# Reading an antibody interface with a TfoX N-terminal domain protein

The starting design is an antibody Fv that sits against a mostly helical face of its target, a TfoX N-terminal domain protein from Eubacteriales.

Target: MASHPDFVNYVAEQLRDAGAIRSRKMFGEYGLYCDDLFFSVICNDQFFVKVTPQGEAAFPNLPKAPPYQGAKDYIWVENVDDRDSMTALTRLTCLALQEKSQKRRK

Starting Fv: VH: QVQLQESGPGLVAPSQSLSITCTVSGFSLTEHKVNWVRQPPGKGLEWLGMIDGSGSTTYNSALKSRLSISKDNSKSQVFLKMNSLHTDDTARYYCARTDLFLMDYWGQGTTLTVSS VL: DIVLTQSPASLSASVGETVTITCRASGNIFGALAWYQQKQGKSPQLLVYSASRLVDGVPSRFSGSGSGTQYSLKINSLQPEDFGSYYCQHYLYLGYTFGGGTKLEIK

Folding the sequences together gives this model.
Amino acid sequence: MASHPDFVNYVAEQLRDAGAIRSRKMFGEYGLYCDDLFFSVICNDQFFVKVTPQGEAAFPNLPKAPPYQGAKDYIWVENVDDRDSMTALTRLTCLALQEKSQKRRK
Amino acid sequence: QVQLQESGPGLVAPSQSLSITCTVSGFSLTEHKVNWVRQPPGKGLEWLGMIDGSGSTTYNSALKSRLSISKDNSKSQVFLKMNSLHTDDTARYYCARTDLFLMDYWGQGTTLTVSS
Amino acid sequence: DIVLTQSPASLSASVGETVTITCRASGNIFGALAWYQQKQGKSPQLLVYSASRLVDGVPSRFSGSGSGTQYSLKINSLQPEDFGSYYCQHYLYLGYTFGGGTKLEIK
Repeated sequence: MASHPDFVNYVAEQLRDAGAIRSRKMFGEYGLYCDDLFFSVICNDQFFVKVTPQGEAAFPNLPKAPPYQGAKDYIWVENVDDRDSMTALTRLTCLALQEKSQKRRK
Repeated sequence: QVQLQESGPGLVAPSQSLSITCTVSGFSLTEHKVNWVRQPPGKGLEWLGMIDGSGSTTYNSALKSRLSISKDNSKSQVFLKMNSLHTDDTARYYCARTDLFLMDYWGQGTTLTVSS
Repeated sequence: DIVLTQSPASLSASVGETVTITCRASGNIFGALAWYQQKQGKSPQLLVYSASRLVDGVPSRFSGSGSGTQYSLKINSLQPEDFGSYYCQHYLYLGYTFGGGTKLEIK
């Protein structure tokens, strides 16, 4: 299945206070970047954020699911109207991903 | 090797305008954000605003009518302008790099005194 | 906008003591909180991010904790180089806010 550009644009607009949000189309679905850091996929008009310990701790009740068959679990953000939660999850996730990347290079 | 250094006029009269330059080295202004933060004598830190790699700006809402942040990527310089100065604007002014969302490198700051 | 209230505003302590500084947010910041240290006459330095994670090179006697609206910085076994001012700062969204600061002085 594919994602509609209007849904992707809506999610990106909801995240305008998280940072510089950019999308990249990938086989009818989308990857999302915040300040050039890949943190999320949009598949089948659903918003998924990479799992990190910090994101899980902040939002322990959000479900996890694979965005497509064969993928690892992502945090599934069903409520894309809750801008404050989406922004917080995005920024916490990006910091966690950056920290992990920096440790791998050391 | 990451360094930031502020330079400014030192002393300015009330009602005039401030211009401070932050010169950076060891990183690209297209890849990192730069913030301006001030600290009045004996007081705390106040975030003024920020410019990101693309040139988009965000300002402290209480001050935004008087602030302008710009940059010249080729000269590795970020500029802070503030209009309609008051004596309350007397402070040490810092520029600070953001790595993602956090200010990891700071300049040493430059003092602005607003006095008749 | 979210307001950060630090307490105490100032604190006197001896080398070897343990101190705790608090930061209260006017709304939930979901752990998007950093702590900065500013030694007298110097620029601020980042110590803690994500409420509890230490920047590389920060001594383990520092620890951050908290969630929701209540956060703390604890310094075990104070050393002479720990005296100075401490600021919390949230980064929940674009448009940063600092707490009012806590000045830690030698007794």

All structures and binding effects here are computed, not measured. H: and L: mark the binder's heavy and light chains, and unprefixed residues are the target's. Numbering is sequential along each chain.

H:Leu100 and H:Phe101 of CDR-H3 cover Cys94 and Leu95, while H:Lys33 forms a salt bridge with Asp35. L:Phe30 of CDR-L1 lies against Phe59 and Ala88, and CDR-L3 hydrogen-bonds to Arg91 and Asp17.

## CDR-H3 and the surrounding loops

With H:L100N, H:F101Y and L:Y93W in place, the binder is predicted to fall far short of the start. The original CDR-H3 pair gives Cys94 and Leu95 nonpolar cover, and both replacements are more polar, while L:Tyr93 only grazes the target. The mutant has no reliable pose, so the cause stays open.

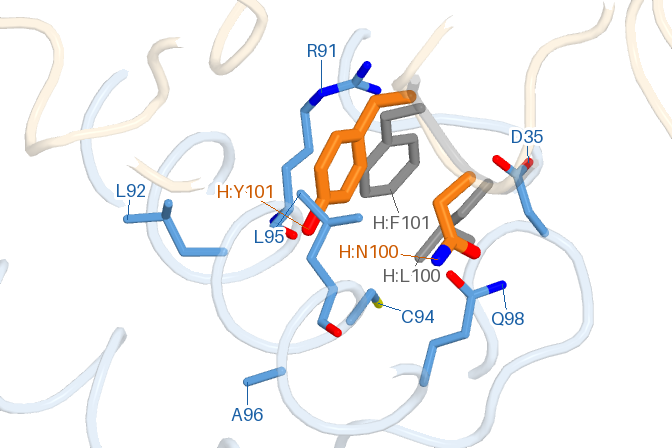
H:F101Y and H:L100N overlaid on the earlier pose near Cys94 and Leu95, with old side chains gray, new ones orange and target residues blue. Dashes in these pictures mark polar contacts in a single prediction; the text counts only contacts that most of the models share.

H:D99E and H:F101Y, applied to the start, yield a much looser predicted binder. H:Asp99 originally hydrogen-bonds to Gln98. Glutamate keeps the charge but adds length, which might spoil that geometry, though no dependable structure shows it.

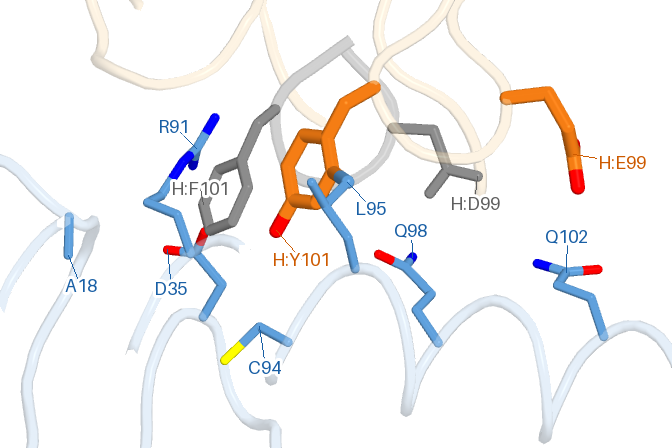
H:F101Y and H:D99E beside Arg91, Leu95 and Gln98.

As a result of H:F101Y, L:A32V and L:Y93W, predicted affinity increases, making this the best design so far. H:Tyr101 keeps the ring's contacts with Arg91, Cys94 and Leu95 and adds a hydrogen bond to the Ala18 backbone. L:Val32 packs against Ala88 and Leu92, where alanine scarcely reaches. L:Trp93 meets Asp84 and hydrogen-bonds to it, although L:Leu94 loses its backbone bond to Asp17.

Both aromatic mutations also appear in the first mutant, so a poor combination need not condemn its members.

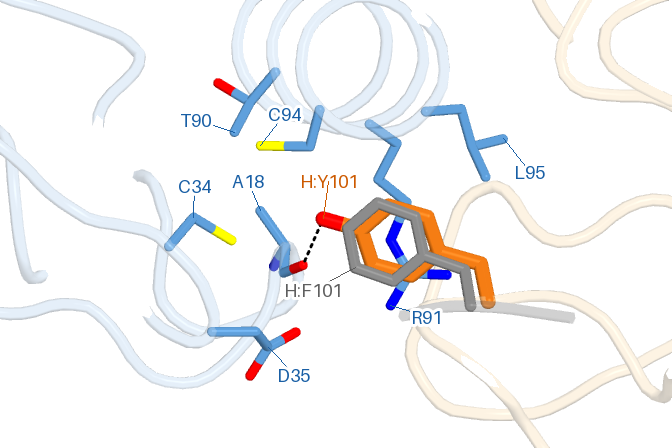
H:F101Y among Ala18, Arg91, Cys94 and Leu95.

Applied to that design, H:D52F, H:S54D and H:L100N favor binding in the model, and all are carried forward. Two previously unengaged CDR-H2 positions join in: H:Phe52 lies over Gly19, Ala20 and Asp35, and H:Asp54 forms a salt bridge with Arg22. Small loop residues like glycine and alanine leave room for a flat ring.

The pose shifts, H:Asn100 gives up most of leucine's packing, and the hydrogen bonds to Gln98 and Ala18 disappear. The CDR-H2 gains plausibly outweigh these losses.

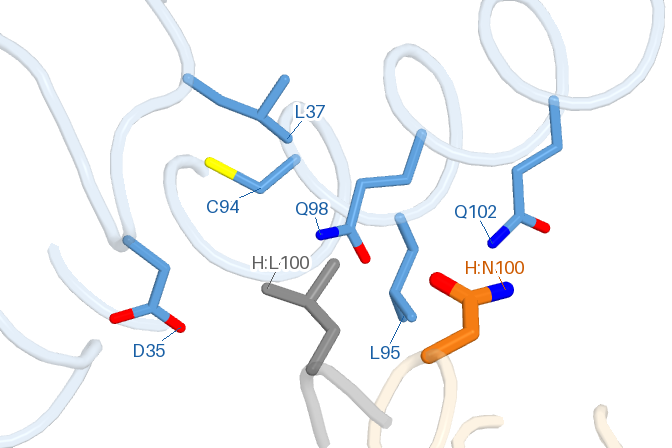
H:L100N near Leu37, Cys94, Leu95 and Gln98.

## CDR-L1 and the patch around Phe59

Taken together, H:K33T, L:F30H and L:L92D appear to strongly disfavor predicted binding. No trustworthy pose emerges, but the old contacts suggest why. Threonine cannot keep the Asp35 salt bridge, histidine brings polarity to the greasy Ala58, Phe59, Ala88 and Leu92 patch, and aspartate puts a charge against Ala88.

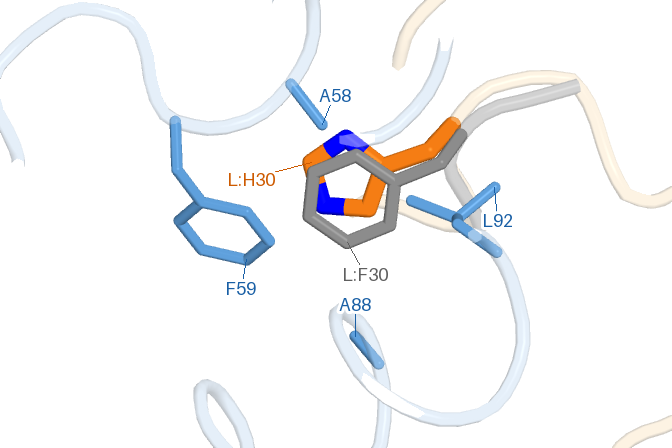
L:F30H overlaid on the earlier pose by Ala58, Phe59, Ala88 and Leu92.

With L:F30M and L:L94W, the binder is predicted to badly underperform the best design so far. A flexible chain replaces the ring against Phe59, and a bulky indole replaces the leucine against Asp17. Either could disturb the fit, but the mutant cannot be placed reliably.

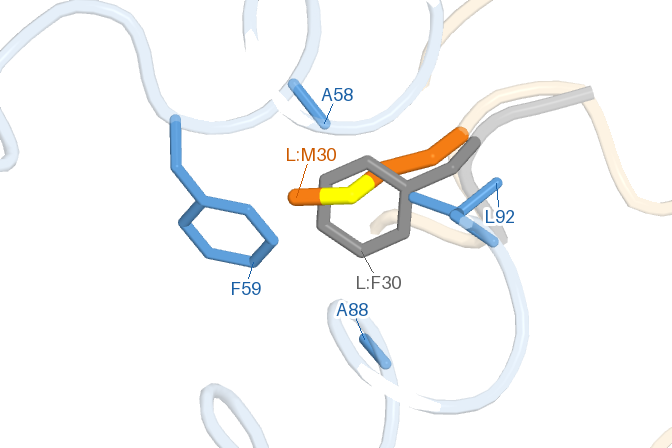
L:F30M superimposed on the earlier pose near Phe59 and Leu92.

H:F52V, L:F30M and L:Y91Q yield a far looser modelled binder, with an uncertain pose. Each removes a ring that packs against the target, at Gly19, Phe59 and Leu95 respectively. Lost aromatic surface is a reasonable explanation, though no single mutation can be blamed.

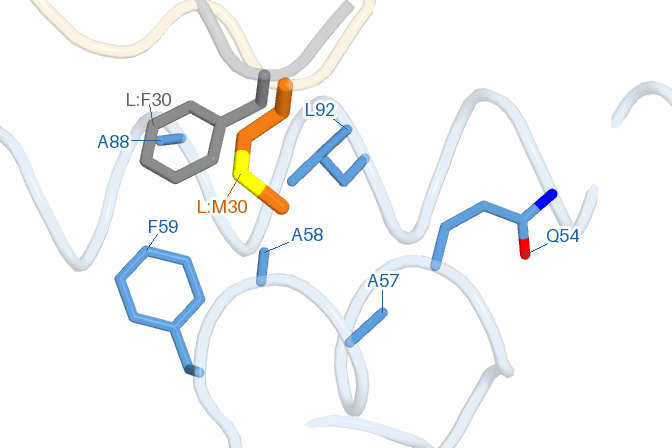
L:F30M laid over the earlier pose beside Ala58, Phe59 and Ala88.

## The light-chain loops and the Arg91 helix

Following H:D54N, L:Y91F and L:L92M, computed affinity drops sharply. These look conservative, yet they remove the charge facing Arg22, take the hydroxyl off the ring at Leu95 and make the side chain at Ala88 more flexible. L:Tyr91 bonds to Arg91 through backbone, so the hydroxyl's role is unclear, and there is no convincing pose to consult.

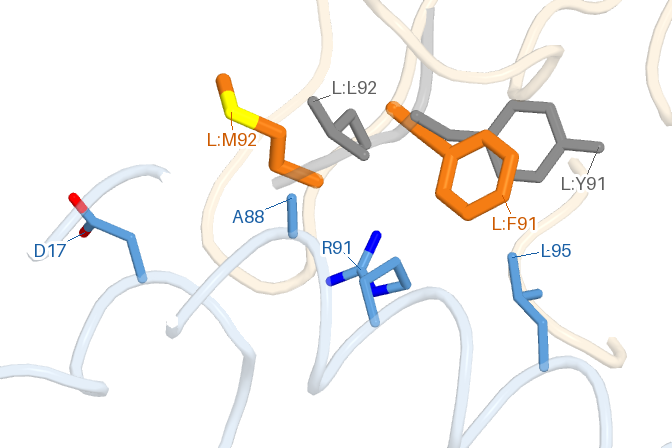
L:L92M and L:Y91F overlaid on the earlier pose near Ala88, Arg91 and Leu95.

Applied to the best design so far, H:N100L and L:F30W are predicted to disfavor binding heavily. Leucine regains its packing around Cys94, and CDR-H3 recovers its bonds to Gln98 and Ala18. However, L:Trp30 trades Ala58 and Leu92 for polar Asp84 and Ser85, and in the shifted pose CDR-H2 loses Gly19, Ala20 and Arg22. Gains in one loop seem to cost more elsewhere.

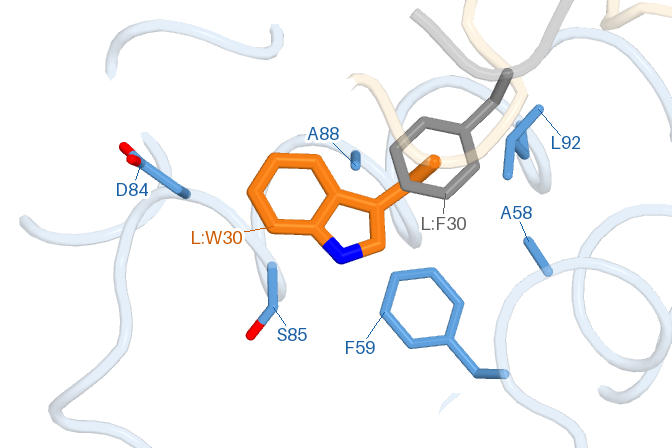
L:F30W among Phe59, Asp84, Ser85 and Ala88.

As a set, H:Y101W, L:L94D and L:Y96I appear very unfavorable in the prediction. Tryptophan may crowd the tyrosine's site at Arg91 and Leu95, and aspartate may repel Asp17, where leucine normally rests. L:Tyr96 only brushes Arg91 beforehand. Without a settled pose, these remain guesses.

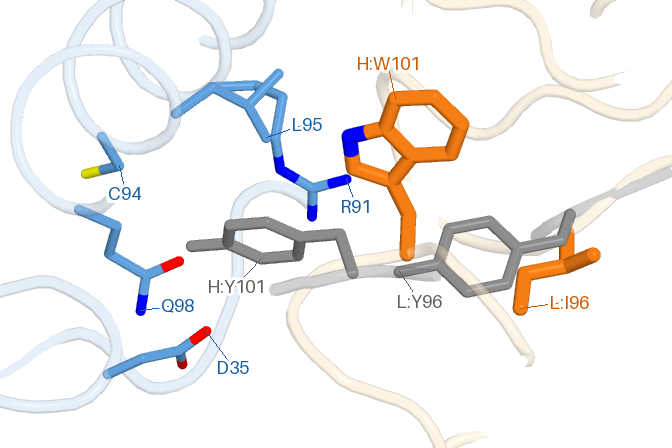
H:Y101W and L:Y96I superimposed on the earlier pose by Asp35, Arg91 and Leu95.

With H:Y101F, L:W93Y and L:L94K in place, the binder is expected to trail the best design so far by a wide margin. H:Phe101 still packs but lacks the hydrogen bond that tyrosine now makes to Asp35. L:Tyr93 and L:Lys94 both make polar contacts with Asp84, while leucine's packing and backbone bond to Asp17, present again in the parent, vanish. A new salt bridge apparently does not compensate.

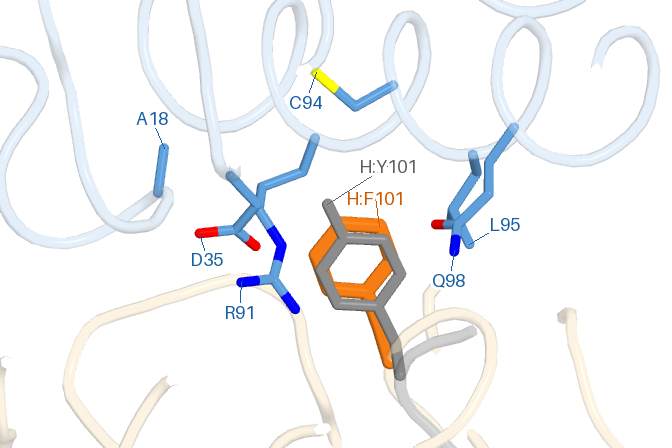
H:Y101F beside Asp35, Arg91, Cys94 and Leu95.

## CDR-H2 and the loop around Gly19

H:T58R and L:G95P yield a tighter predicted binder, and both are kept. Where threonine makes no lasting contact, H:Arg58 reaches the backbone of Arg16 and Gly19, a natural partner for its hydrogen-bond donors. Neither L:Gly95 nor L:Pro95 steadily touches the target. Proline might stiffen CDR-L3, so the credit cannot be divided.

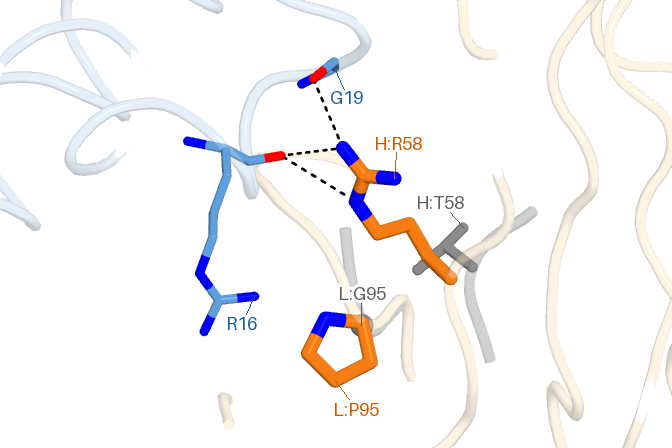
H:T58R and L:G95P with Arg16 and Gly19.

As a result of H:F52S, L:Y91L and L:L92K, predicted affinity falls steeply from that new level. Serine is probably too small to cover Gly19 and Ala20, the ring against Leu95 is gone, and lysine brings positive charge beside Arg91. The pose is too uncertain to confirm any of this.

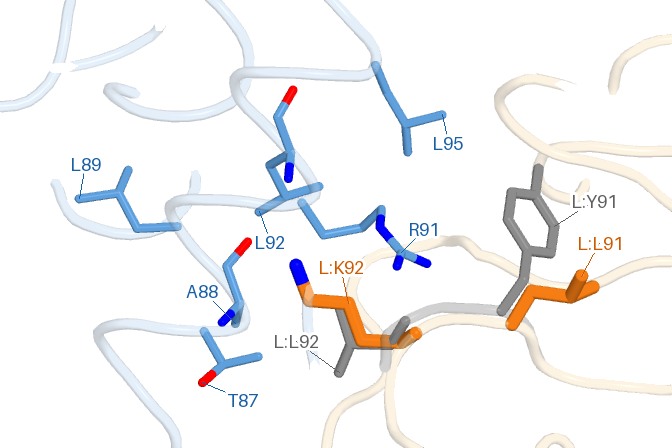
L:L92K and L:Y91L laid over the earlier pose near Ala88, Arg91 and Leu95.

## The Phe59 and Asp17 flanks

Applied to the best design so far, H:H32Y and L:F30Y are roughly binding-neutral in the model and are not kept. Neither H:His32 nor H:Tyr32 engages the target, and L:Tyr30 covers the same patch as phenylalanine. A similar ring seems sufficient.

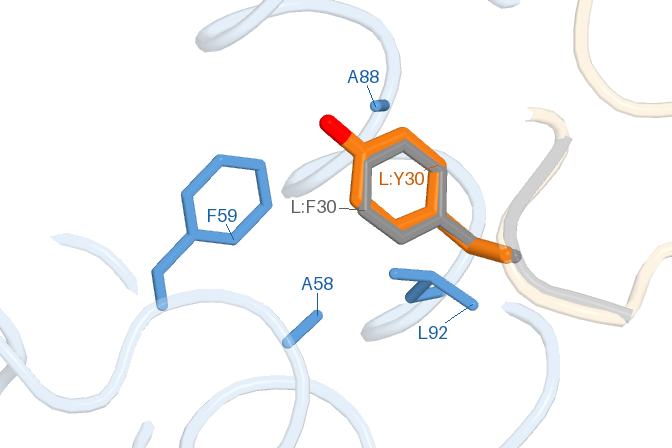
L:F30Y against Ala58, Phe59, Ala88 and Leu92.

Together, H:R58L, H:N100S and L:L92E appear to weaken predicted binding greatly, leaving no credible pose. H:Leu58 cannot replace arginine's hydrogen bonds, and L:Glu92 puts a charge where leucine packs against Ala88 and Arg91. H:Asn100 has little contact to lose.

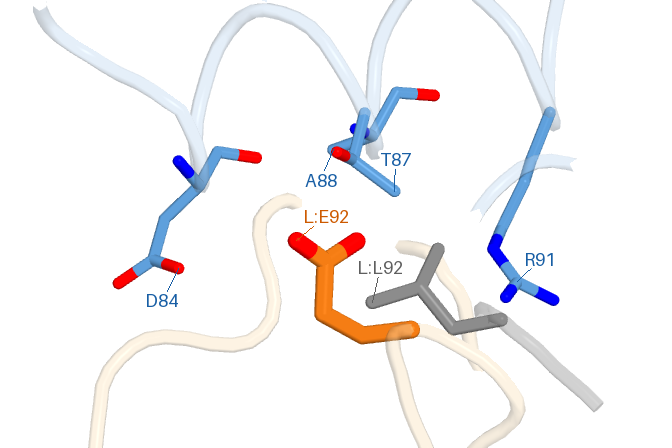
L:L92E near Asp84, Thr87, Ala88 and Arg91.

With H:Y101K, L:W93R and L:L94Y in place, the binder is predicted to underperform the best design so far. H:Lys101 abandons the ring's site at Arg91, Cys94 and Leu95. L:Arg93 keeps Asp17 and Thr87 but loses Asp84 and Ala88. L:Tyr94 preserves the Asp17 contacts and adds Gly19, which may soften the loss.

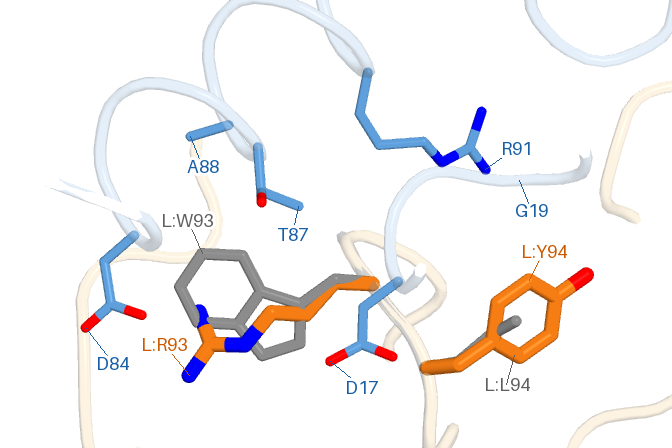
L:W93R and L:L94Y among Asp17, Gly19, Asp84 and Thr87.

## The whole interface

The best design overall carries H:D52F, H:S54D, H:T58R, H:L100N, H:F101Y, L:A32V, L:Y93W and L:G95P. It has a confidently modelled interface and is predicted to bind far better than the start.

Final Fv: VH: QVQLQESGPGLVAPSQSLSITCTVSGFSLTEHKVNWVRQPPGKGLEWLGMIFGDGSTRYNSALKSRLSISKDNSKSQVFLKMNSLHTDDTARYYCARTDNYLMDYWGQGTTLTVSS VL: DIVLTQSPASLSASVGETVTITCRASGNIFGVLAWYQQKQGKSPQLLVYSASRLVDGVPSRFSGSGSGTQYSLKINSLQPEDFGSYYCQHYLWLPYTFGGGTKLEIK

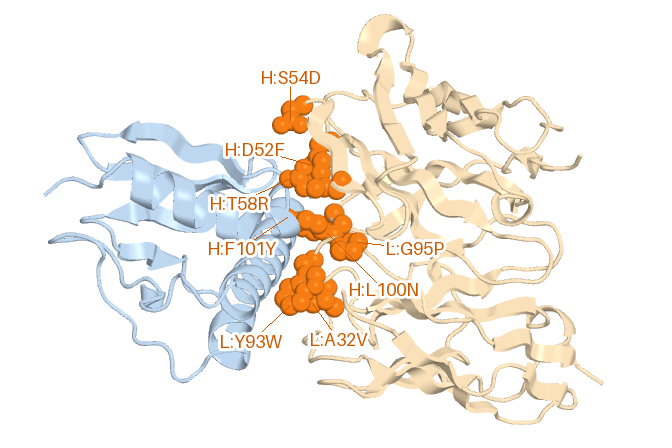
The final complex, with the target pale blue, the binder pale orange and side chains that differ from the start as orange spheres.

So what does this target want? Bearing in mind that every mutation comes with others, the predictions favor aromatic and nonpolar cover from Asp84 to Leu95: rings at H:101, L:91 and L:93, valine at L:32 and leucine at L:92. They also favor phenylalanine or tyrosine at L:30 against Phe59, and an L:94 residue that preserves the backbone bond to Asp17.

At the target's loops, the favored arrangement is a ring at H:52 over Gly19 and Ala20, with matched polar partners nearby: H:Lys33 for Asp35, H:Asp54 for Arg22 and H:Arg58 for the Arg16 and Gly19 backbone.

The predictions argue against combinations that put a charge at L:92, strip the packing rings, enlarge L:30 or H:101 to tryptophan, or regain CDR-H3 contacts at the expense of CDR-H2.